# A minibinder interface with a Sutterella transcriptional regulator

The target is a helix-turn-helix transcriptional regulator from Sutterella, possibly a single domain of it.

Target sequence: MPKLQSSYSCALLLAMDLLGGKWKLRILWHILEGATRFSSLRRAMPDISEKMLATQLNHLEADGILSRTIVSAKPLHIEYALAPDQQELCRALADLCEFSKNYAAKNNIALFGGTCCPHETPSGKLRSGASDQE

Starting minibinder sequence: SSFRRVTLYVLDDNRLLVEFENEDGESHFGRFDIEGDTIYVKVDDEDEKRAVEKVIKKYFPDVKIIFEPAQ

Predicted complex (target, then binder):
């Protein structure tokens, strides 16, 4: 990796290479909500296998979307966070979530289990970005 | 032989996942157990043993590594 091209005819083609697939947007959203460890992500996404989650995290890190930090070596504690230069992605994800909620309402698509999109946001939660730096 | 990238993932306090990426970009995975200050590694391949030792010692220079026969 990387598998990104040196040029794209459309910015959305780049977005598809960076964020496309079944898992990446869900992983990013859970990280922004505070699931910063491998085990926490597995619990938030019980349908993903350990191998698939590892592969997706590796791709996101290799593409510069996530950063990986060794918080301590004993006990071993590794955390994932949105890379420092990718903070605007938080707003883009929130906008995509809002678009999806509006689409679902118009088309009678039920949305339940609000782990992907906050149904009700505490004051400042989305504006303040991710939760604790842990 | 050599791997393009070896990545360590912590599954929980007692389990690790190690990803071995070859030069073609294909990956395979090993799971290892941690008990106290000792990591138990079940691989038989000598190149994998060498790669695992390097990546584990990079993150855990004081850990004891015990290689066990693969089942």
């Amino acid at each position: 990796m990387p598998k990104l091209q040196s040029s794209y005819s459309c910015a959305l083609l780049l977005a598809m290479d960076l964020l496309g697939g079944k898992w990446k947007l869900r992983i990013l959203w859970h990280i922004l909500e505070g699931a910063t460890r491998f085990s926490s992500l597995r619990r938030a996404m019980p349908d993903i296998s350990e191998k698939m989650l590892a592969t997706q995290l590796n791709h996101l890190e290799a593409d510069g979307i996530l950063s990986r930090t060794i918080v301590s070596a004993k006990p071993l504690h590794i955390e994932y966070a949105l890379a420092p230069d990718q903070q605007e992605l938080c707003r883009a994800l929130a906008d995509l979530c809002e678009f999806s909620k509006n689409y679902a309402a118009k088309n009678n698509i039920a949305l339940f289990g609000g782990t992907c999109c906050p149904h009700e946001t505490p004051s400042g939660k989305l504006r303040s970005g991710a939760s604790d730096q842990e | 032989s050599s791997f393009r990238r070896v990545t360590l993932y912590v599954l929980d306090d007692n389990r690790l996942l190690v990803e071995f990426e070859n030069e073609d970009g294909e990956s395979h995975f090993g799971r290892f157990d941690i008990e106290g200050d000792t990591i138990y590694v079940k691989v038989d391949d000598e190149d994998e043993k060498r790669a695992v030792e390097k990546v584990i010692k990079k993150y855990f220079p004081d850990v004891k590594i015990i290689f066990e026969p693969a089942q």

The target's site combines a helical face (Phe38, Glu50, Lys51, Ala54, Thr55, Leu57 and Asn58) with strands and a loop running from Arg68 to Tyr80. The binder's first strand lies across both, and its Leu8 makes a backbone hydrogen bond to target Arg68. All complexes here are modelled, and every binding outcome is a prediction drawn from them, not a measurement. Each variant mutates the best binder so far, called the parent.

## The sheet and the helical face

The first variant, Tyr9Phe, alters a first-strand residue that packs on target Phe38 and Ala54 and hydrogen-bonds to the Ala54 backbone. It is likely a better binder than the starting design and becomes the parent. Phe9 keeps that packing and also reaches target Leu57 and Asn58, while binder Glu19 gains a hydrogen bond to target Thr55. Without its hydroxyl, the ring probably settles more fully into this largely nonpolar patch.

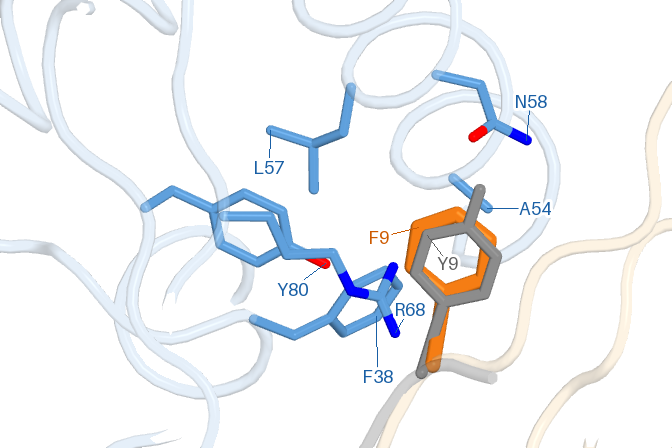
Tyr9Phe beside target Phe38, Ala54, Leu57 and Asn58, with the old side chain gray, the new one orange and target residues blue. Here and below, any dashes link polar atoms that lie close in one sampled model; only those that persist from model to model count as bonds in the text.

Glu19Asn shortens a second-strand residue that hydrogen-bonds to target Thr55 and Asn58, and the accompanying His28Ser alters one with no steady contact. Against the target, the pair makes for an unchanged binder in the predictions, so the parent stays. Asn19 only grazes Asn58, suggesting that the glutamate's hydrogen bonds are dispensable here.

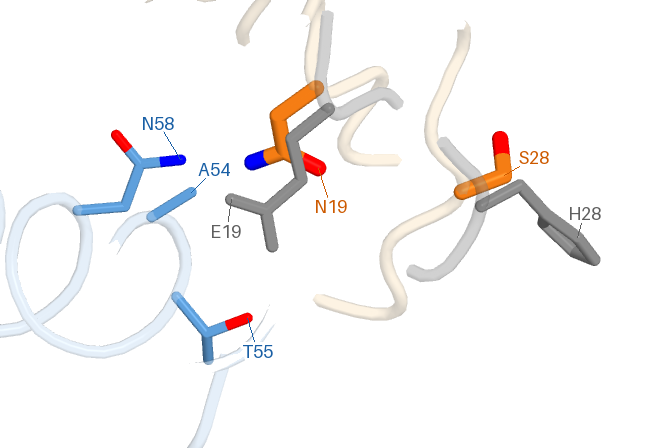
Glu19Asn and His28Ser, with target Ala54, Thr55 and Asn58.

Consider Arg31Lys, on the third strand, where arginine forms a salt bridge with target Glu50 but lies near the like charge of Lys51. It tends to leave predicted binding alone and is not retained. Lysine preserves the bridge, which may explain the indifference.

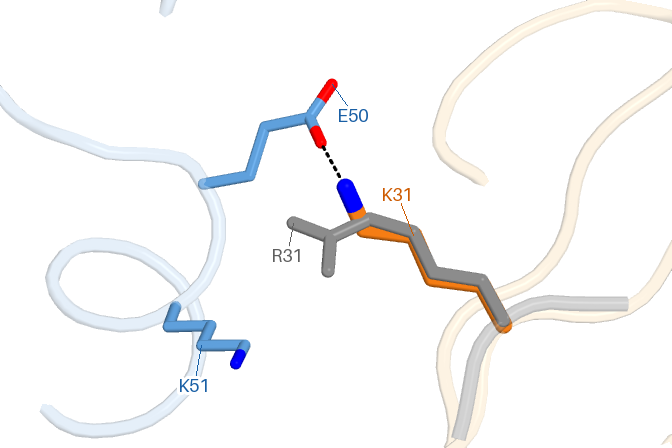
Arg31Lys beside target Glu50 and Lys51.

Arg31Tyr removes that charge altogether, and comes with Asp24Gln in a loop lacking steady target contact. The variant is likely a better binder than the parent, and both mutations are carried forward. Tyr31 packs on target Lys51, plausibly trading repulsion for contact with the lysine's hydrocarbon stem, although neither mutation is tested alone.

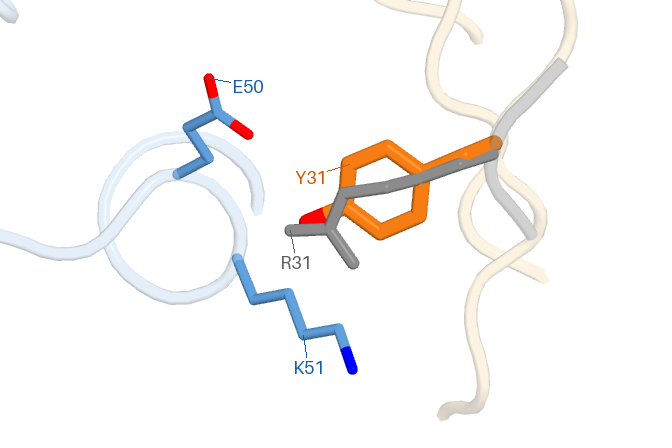
Arg31Tyr beside target Glu50 and Lys51.

## Around target Asn58 and Phe38

Arg5Leu replaces a first-strand residue that hydrogen-bonds to target Asn58 and forms a salt bridge with Glu61, while Glu21Met replaces one that only brushes target Met1 and Asn58. Together they make for a worse predicted binder and are dropped. Leu5 scarcely meets Asn58 and Met21 has no steady contact. Lost polar interactions may contribute, but the two effects cannot be separated.

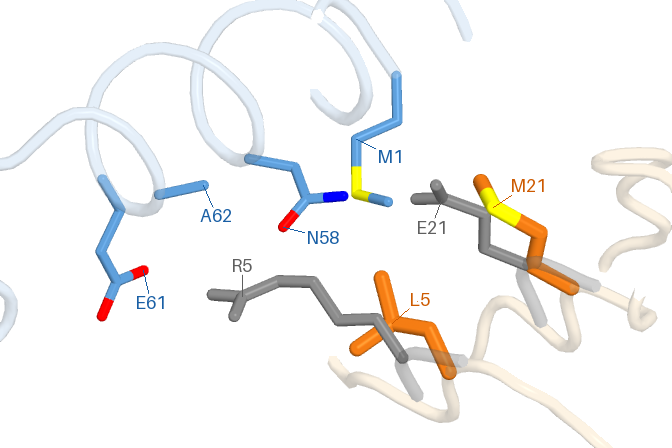
Arg5Leu and Glu21Met, with target Met1, Asn58, Glu61 and Ala62.

Leu11Glu puts a charge on the first strand where leucine packs on target Phe38. It worsens predicted binding greatly and is discarded. Glu11 still touches Phe38 and gains a salt bridge with target Arg42, but sits near the like-charged Glu50. The bridge probably cannot repay that repulsion and the cost of a carboxylate in a nonpolar setting.

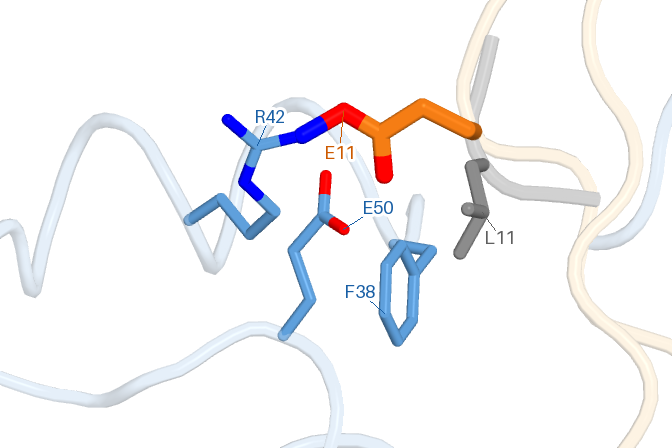
Leu11Glu among target Phe38, Arg42 and Glu50.

Glu21Lys reverses the charge of the second-strand residue that brushes target Met1 and Asn58. The result is likely a poorer binder, and the parent stands. Lys21 skims target Asn58 and His59, while binder Arg5 loses its contacts with target Asn58 and Glu61. Glu21 may help position the arginine, though this is only an inference.

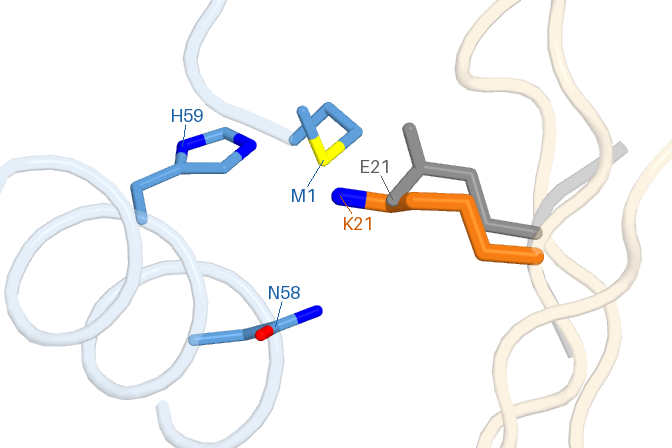
Glu21Lys near target Met1, Asn58 and His59.

## Aromatic contacts and their neighbours

Leu17Phe enlarges a second-strand residue lying lightly against target Glu50 and Ala54, and Tyr59Phe takes the hydroxyl from a helix residue packed on target Arg68 and Ile70. The pair makes for a far worse predicted binder and is set aside. No reliable pose emerges, so contacts cannot distinguish crowding at position 17 from a need for the hydroxyl.

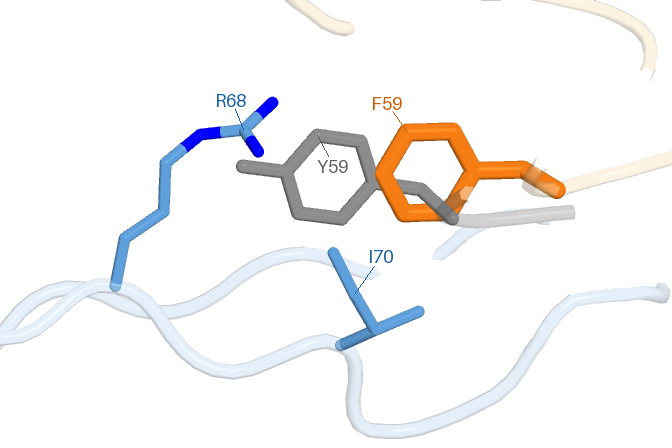
Tyr59Phe beside target Arg68 and Ile70.

Consider Phe9Leu, which removes the ring resting on target Phe38, Ala54 and Leu57. Predicted binding worsens sharply, and Phe9 stays. The model again fails to place the binder confidently, suggesting that hydrophobicity alone is insufficient at this position.

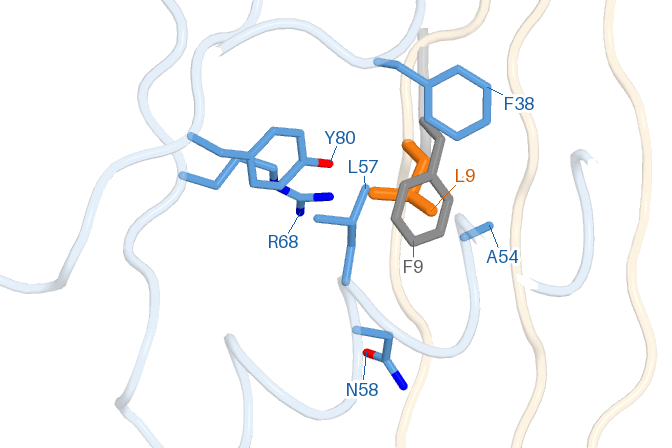
Phe9Leu facing target Phe38, Ala54, Leu57 and Asn58.

Phe9Val shrinks the same residue further, alongside Phe29Gln, which replaces a third-strand ring packed on target Lys51. This variant is likely a poorer binder than the parent and is not kept. Val9 touches target Phe38 and Ala54 but misses Leu57, while Gln29 hydrogen-bonds to target Thr55 and the Lys51 backbone. Those bonds might cushion the loss, since the decline is smaller than with leucine.

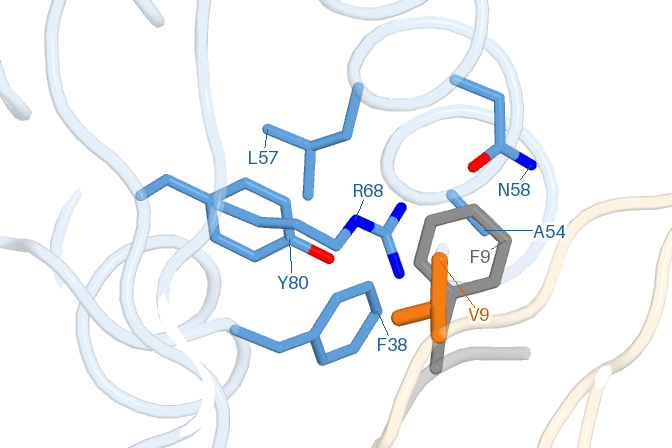
Phe9Val facing target Phe38, Ala54, Leu57 and Asn58.

Thr7His and Glu19Leu replace hydrogen-bonding residues: Thr7 bonds to target Asn58, and Glu19 to both Thr55 and Asn58. They make for an essentially unchanged binder in the model, and the parent remains. His7 keeps the bond, and both new side chains pack on Asn58, perhaps compensating for the glutamate. Binder Arg5 loses the same contacts as with Glu21Lys, so that loss need not be costly.

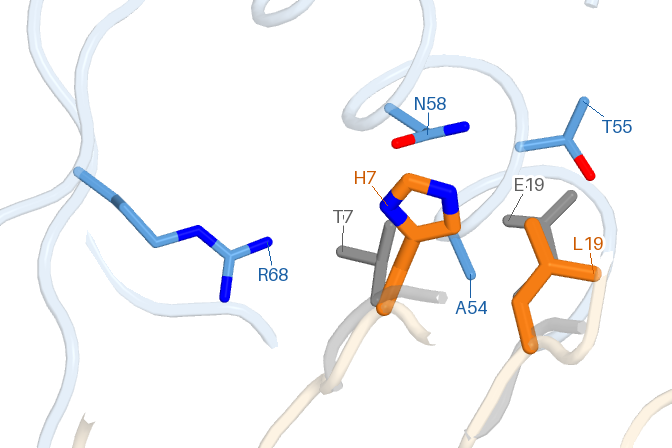
Thr7His and Glu19Leu, with target Ala54, Thr55, Asn58 and Arg68.

Phe9Tyr restores the hydroxyl to the ring on target Phe38, Ala54 and Leu57, together with Asp13Glu in a loop without steady contact. The combination tends to worsen predicted binding and is dropped. Tyr9 regains its bond to the Ala54 backbone but loses Leu57. This mirrors the first variant and points to the hydroxyl as the likelier cause.

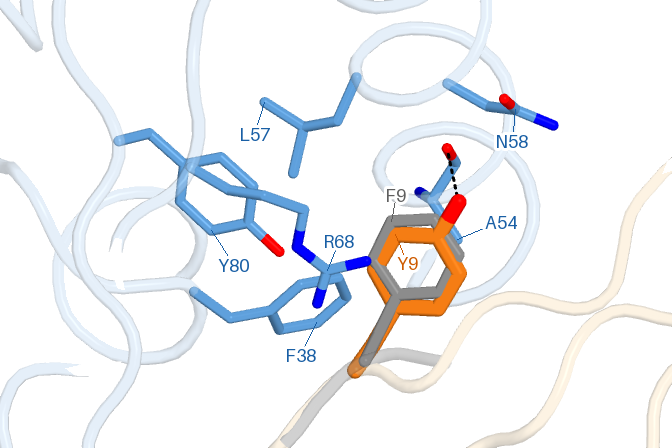
Phe9Tyr facing target Phe38, Ala54, Leu57 and Asn58.

Phe9Leu next appears with Leu17Gln, which makes the light contact with target Glu50 and Ala54 polar. The variant is likely a much poorer binder and is rejected. It has no dependable pose, as with Phe9Leu alone, so little can be learned about Gln17.

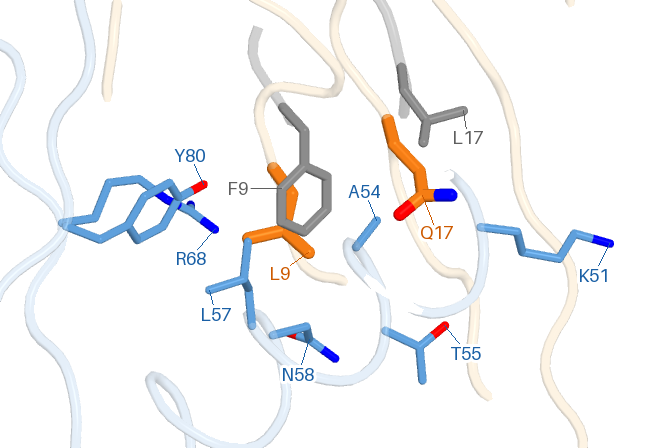
Phe9Leu and Leu17Gln, with target Lys51, Ala54, Thr55 and Leu57.

Leu11Gln places an amide at the contact with target Phe38, while Glu19Leu again removes the bonds to target Thr55 and Asn58. The two make for a far worse predicted binder and are not adopted. Gln11 leaves Phe38 to hydrogen-bond with target Glu50, binder Arg15 loses its salt bridge to that residue, and Leu19 packs on target Ala54. Because Glu19Leu is tolerated alongside Thr7His, polarity at position 11 is the more probable problem.

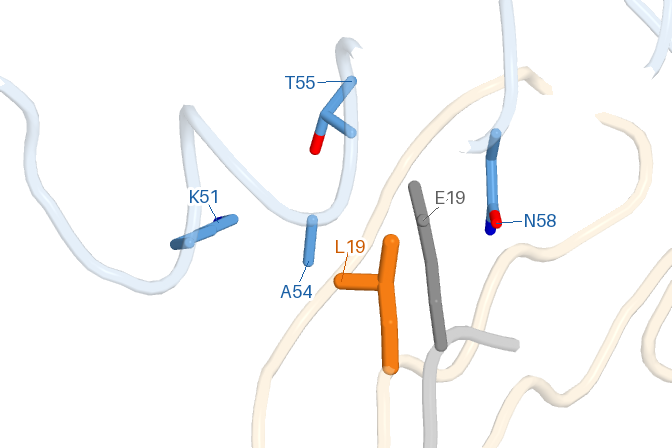
Glu19Leu near target Lys51, Ala54, Thr55 and Asn58.

## The periphery and target Thr55

Consider Asp33Arg, a charge reversal at a third-strand position with no steady target contact. It tends to improve predicted binding and becomes the parent. Arg33 makes no steady contact either, and binder Arg5 loses its bridge to target Glu61, so the contacts do not explain the gain.

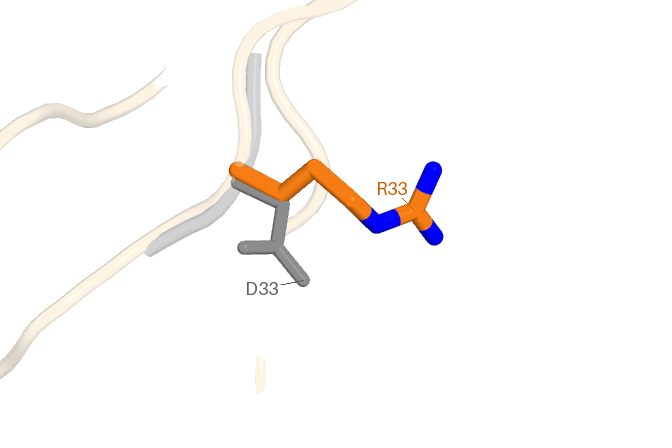
Asp33Arg, with no target residue close enough to be drawn.

Ser2Pro and Asp13Pro stiffen loop positions that have no lasting contact with the target. The variant is likely on par with the parent, which is kept. Neither proline engages the target, and the loops appear to accommodate them.

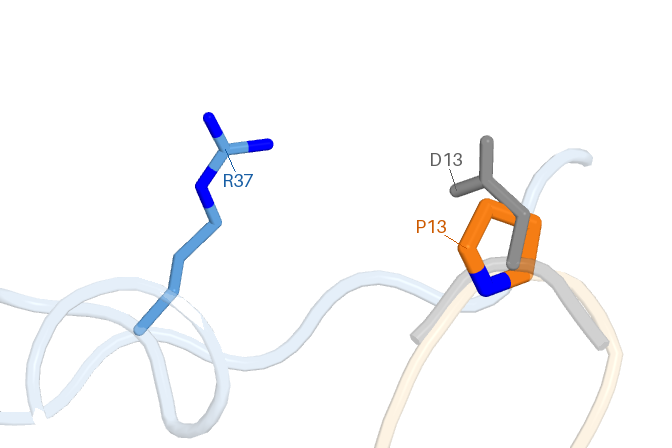
Asp13Pro, with target Arg37.

Asp13Pro is then paired with Glu19Ala, truncating a side chain that in this parent packs on and hydrogen-bonds to target Thr55. This makes for a far worse predicted binder and is discarded. Ala19 barely reaches target Asn58, and Pro13 remains out of contact. Since the proline was just tolerated, the space vacated at position 19 is the likelier cause.

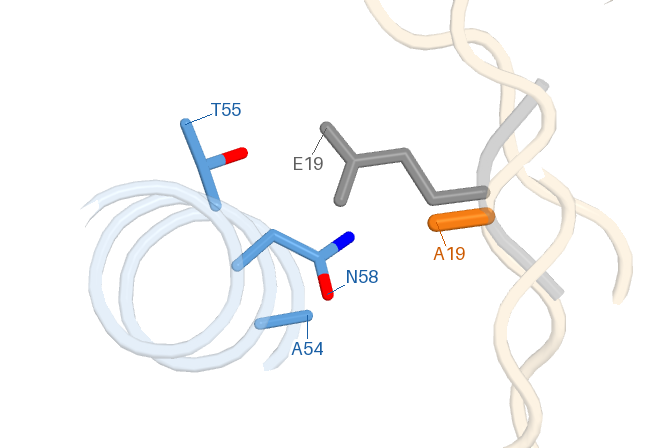
Glu19Ala facing target Ala54, Thr55 and Asn58.

Asp12Glu, on the first strand, and Lys64Glu, on the fifth, both alter residues without steady target contact. They worsen predicted binding greatly, and neither is retained. Glu12 packs on target Ser39 and forms a salt bridge with Arg43, while Glu64 stays clear. Binder Ile39 and Tyr59 lose their packing on target Leu76 and Arg68, respectively, hinting that the new bridge accompanies a less favorable fit.

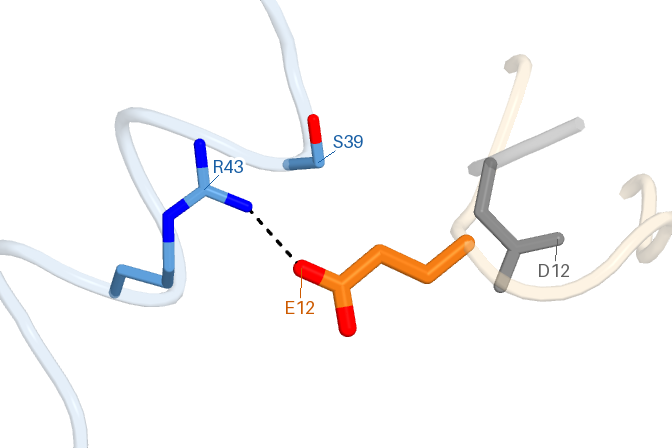
Asp12Glu beside target Ser39 and Arg43.

Glu19Ser, on its own, shortens the side chain that contacts target Thr55. It is likely a poorer binder, so the parent stands. Ser19 hydrogen-bonds to target Asn58 instead, and binder Ile34 and Ile39 lose their packing on target Leu76. With asparagine and leucine tolerated in earlier pairs, sufficient bulk may matter more here than charge.

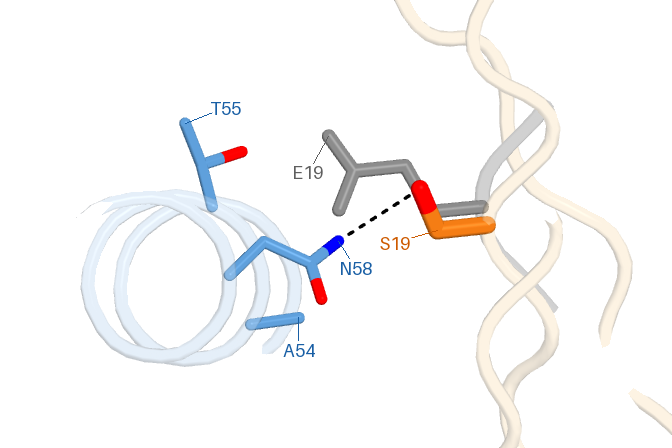
Glu19Ser facing target Ala54, Thr55 and Asn58.

## What the predictions favor

The best design carries Tyr9Phe, Asp24Gln, Arg31Tyr and Asp33Arg. It is predicted to bind far better than the starting design, with a confidently modelled interface.

Final sequence: SSFRRVTLFVLDDNRLLVEFENEQGESHFGYFRIEGDTIYVKVDDEDEKRAVEKVIKKYFPDVKIIFEPAQ

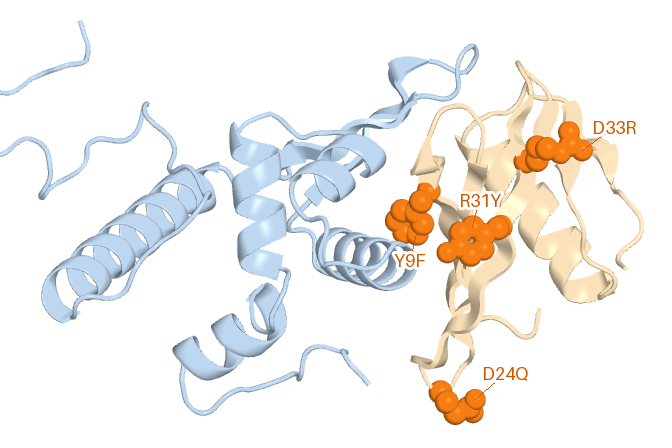
The final complex, with the target pale blue, the binder pale orange and side chains that differ from the start as orange spheres.

The predictions favor a nonpolar centre on the binder's first strand: phenylalanine at position 9 against target Phe38, Ala54 and Leu57, and leucine at 11 against Phe38. Beside it, they favor a medium or long side chain at 19, facing target Thr55 and Asn58, and retaining Glu21. Tyr31, packed on target Lys51 and finally hydrogen-bonded to Glu50, is favored as introduced with Gln24. Arg33 helps for reasons the contacts do not reveal.

Other contacts are present but not individually tested. Binder Arg5 and Thr7 meet target Asn58, Leu8 bonds to Arg68 through the backbone, and Arg15 and Asp37 form salt bridges with target Glu50 and Lys74. Binder Val10, Ile34, Ile39, Tyr59 and Phe60 together cover the target's hydrophobic Ile70, Leu76 and Ile78.

The predictions disfavor a hydroxyl or an aliphatic replacement at binder position 9, a polar or acidic residue at 11, and a very small one at 19. They also caution against chasing salt bridges, since the variants that reach target Arg42 or Arg43 are both predicted to bind much worse.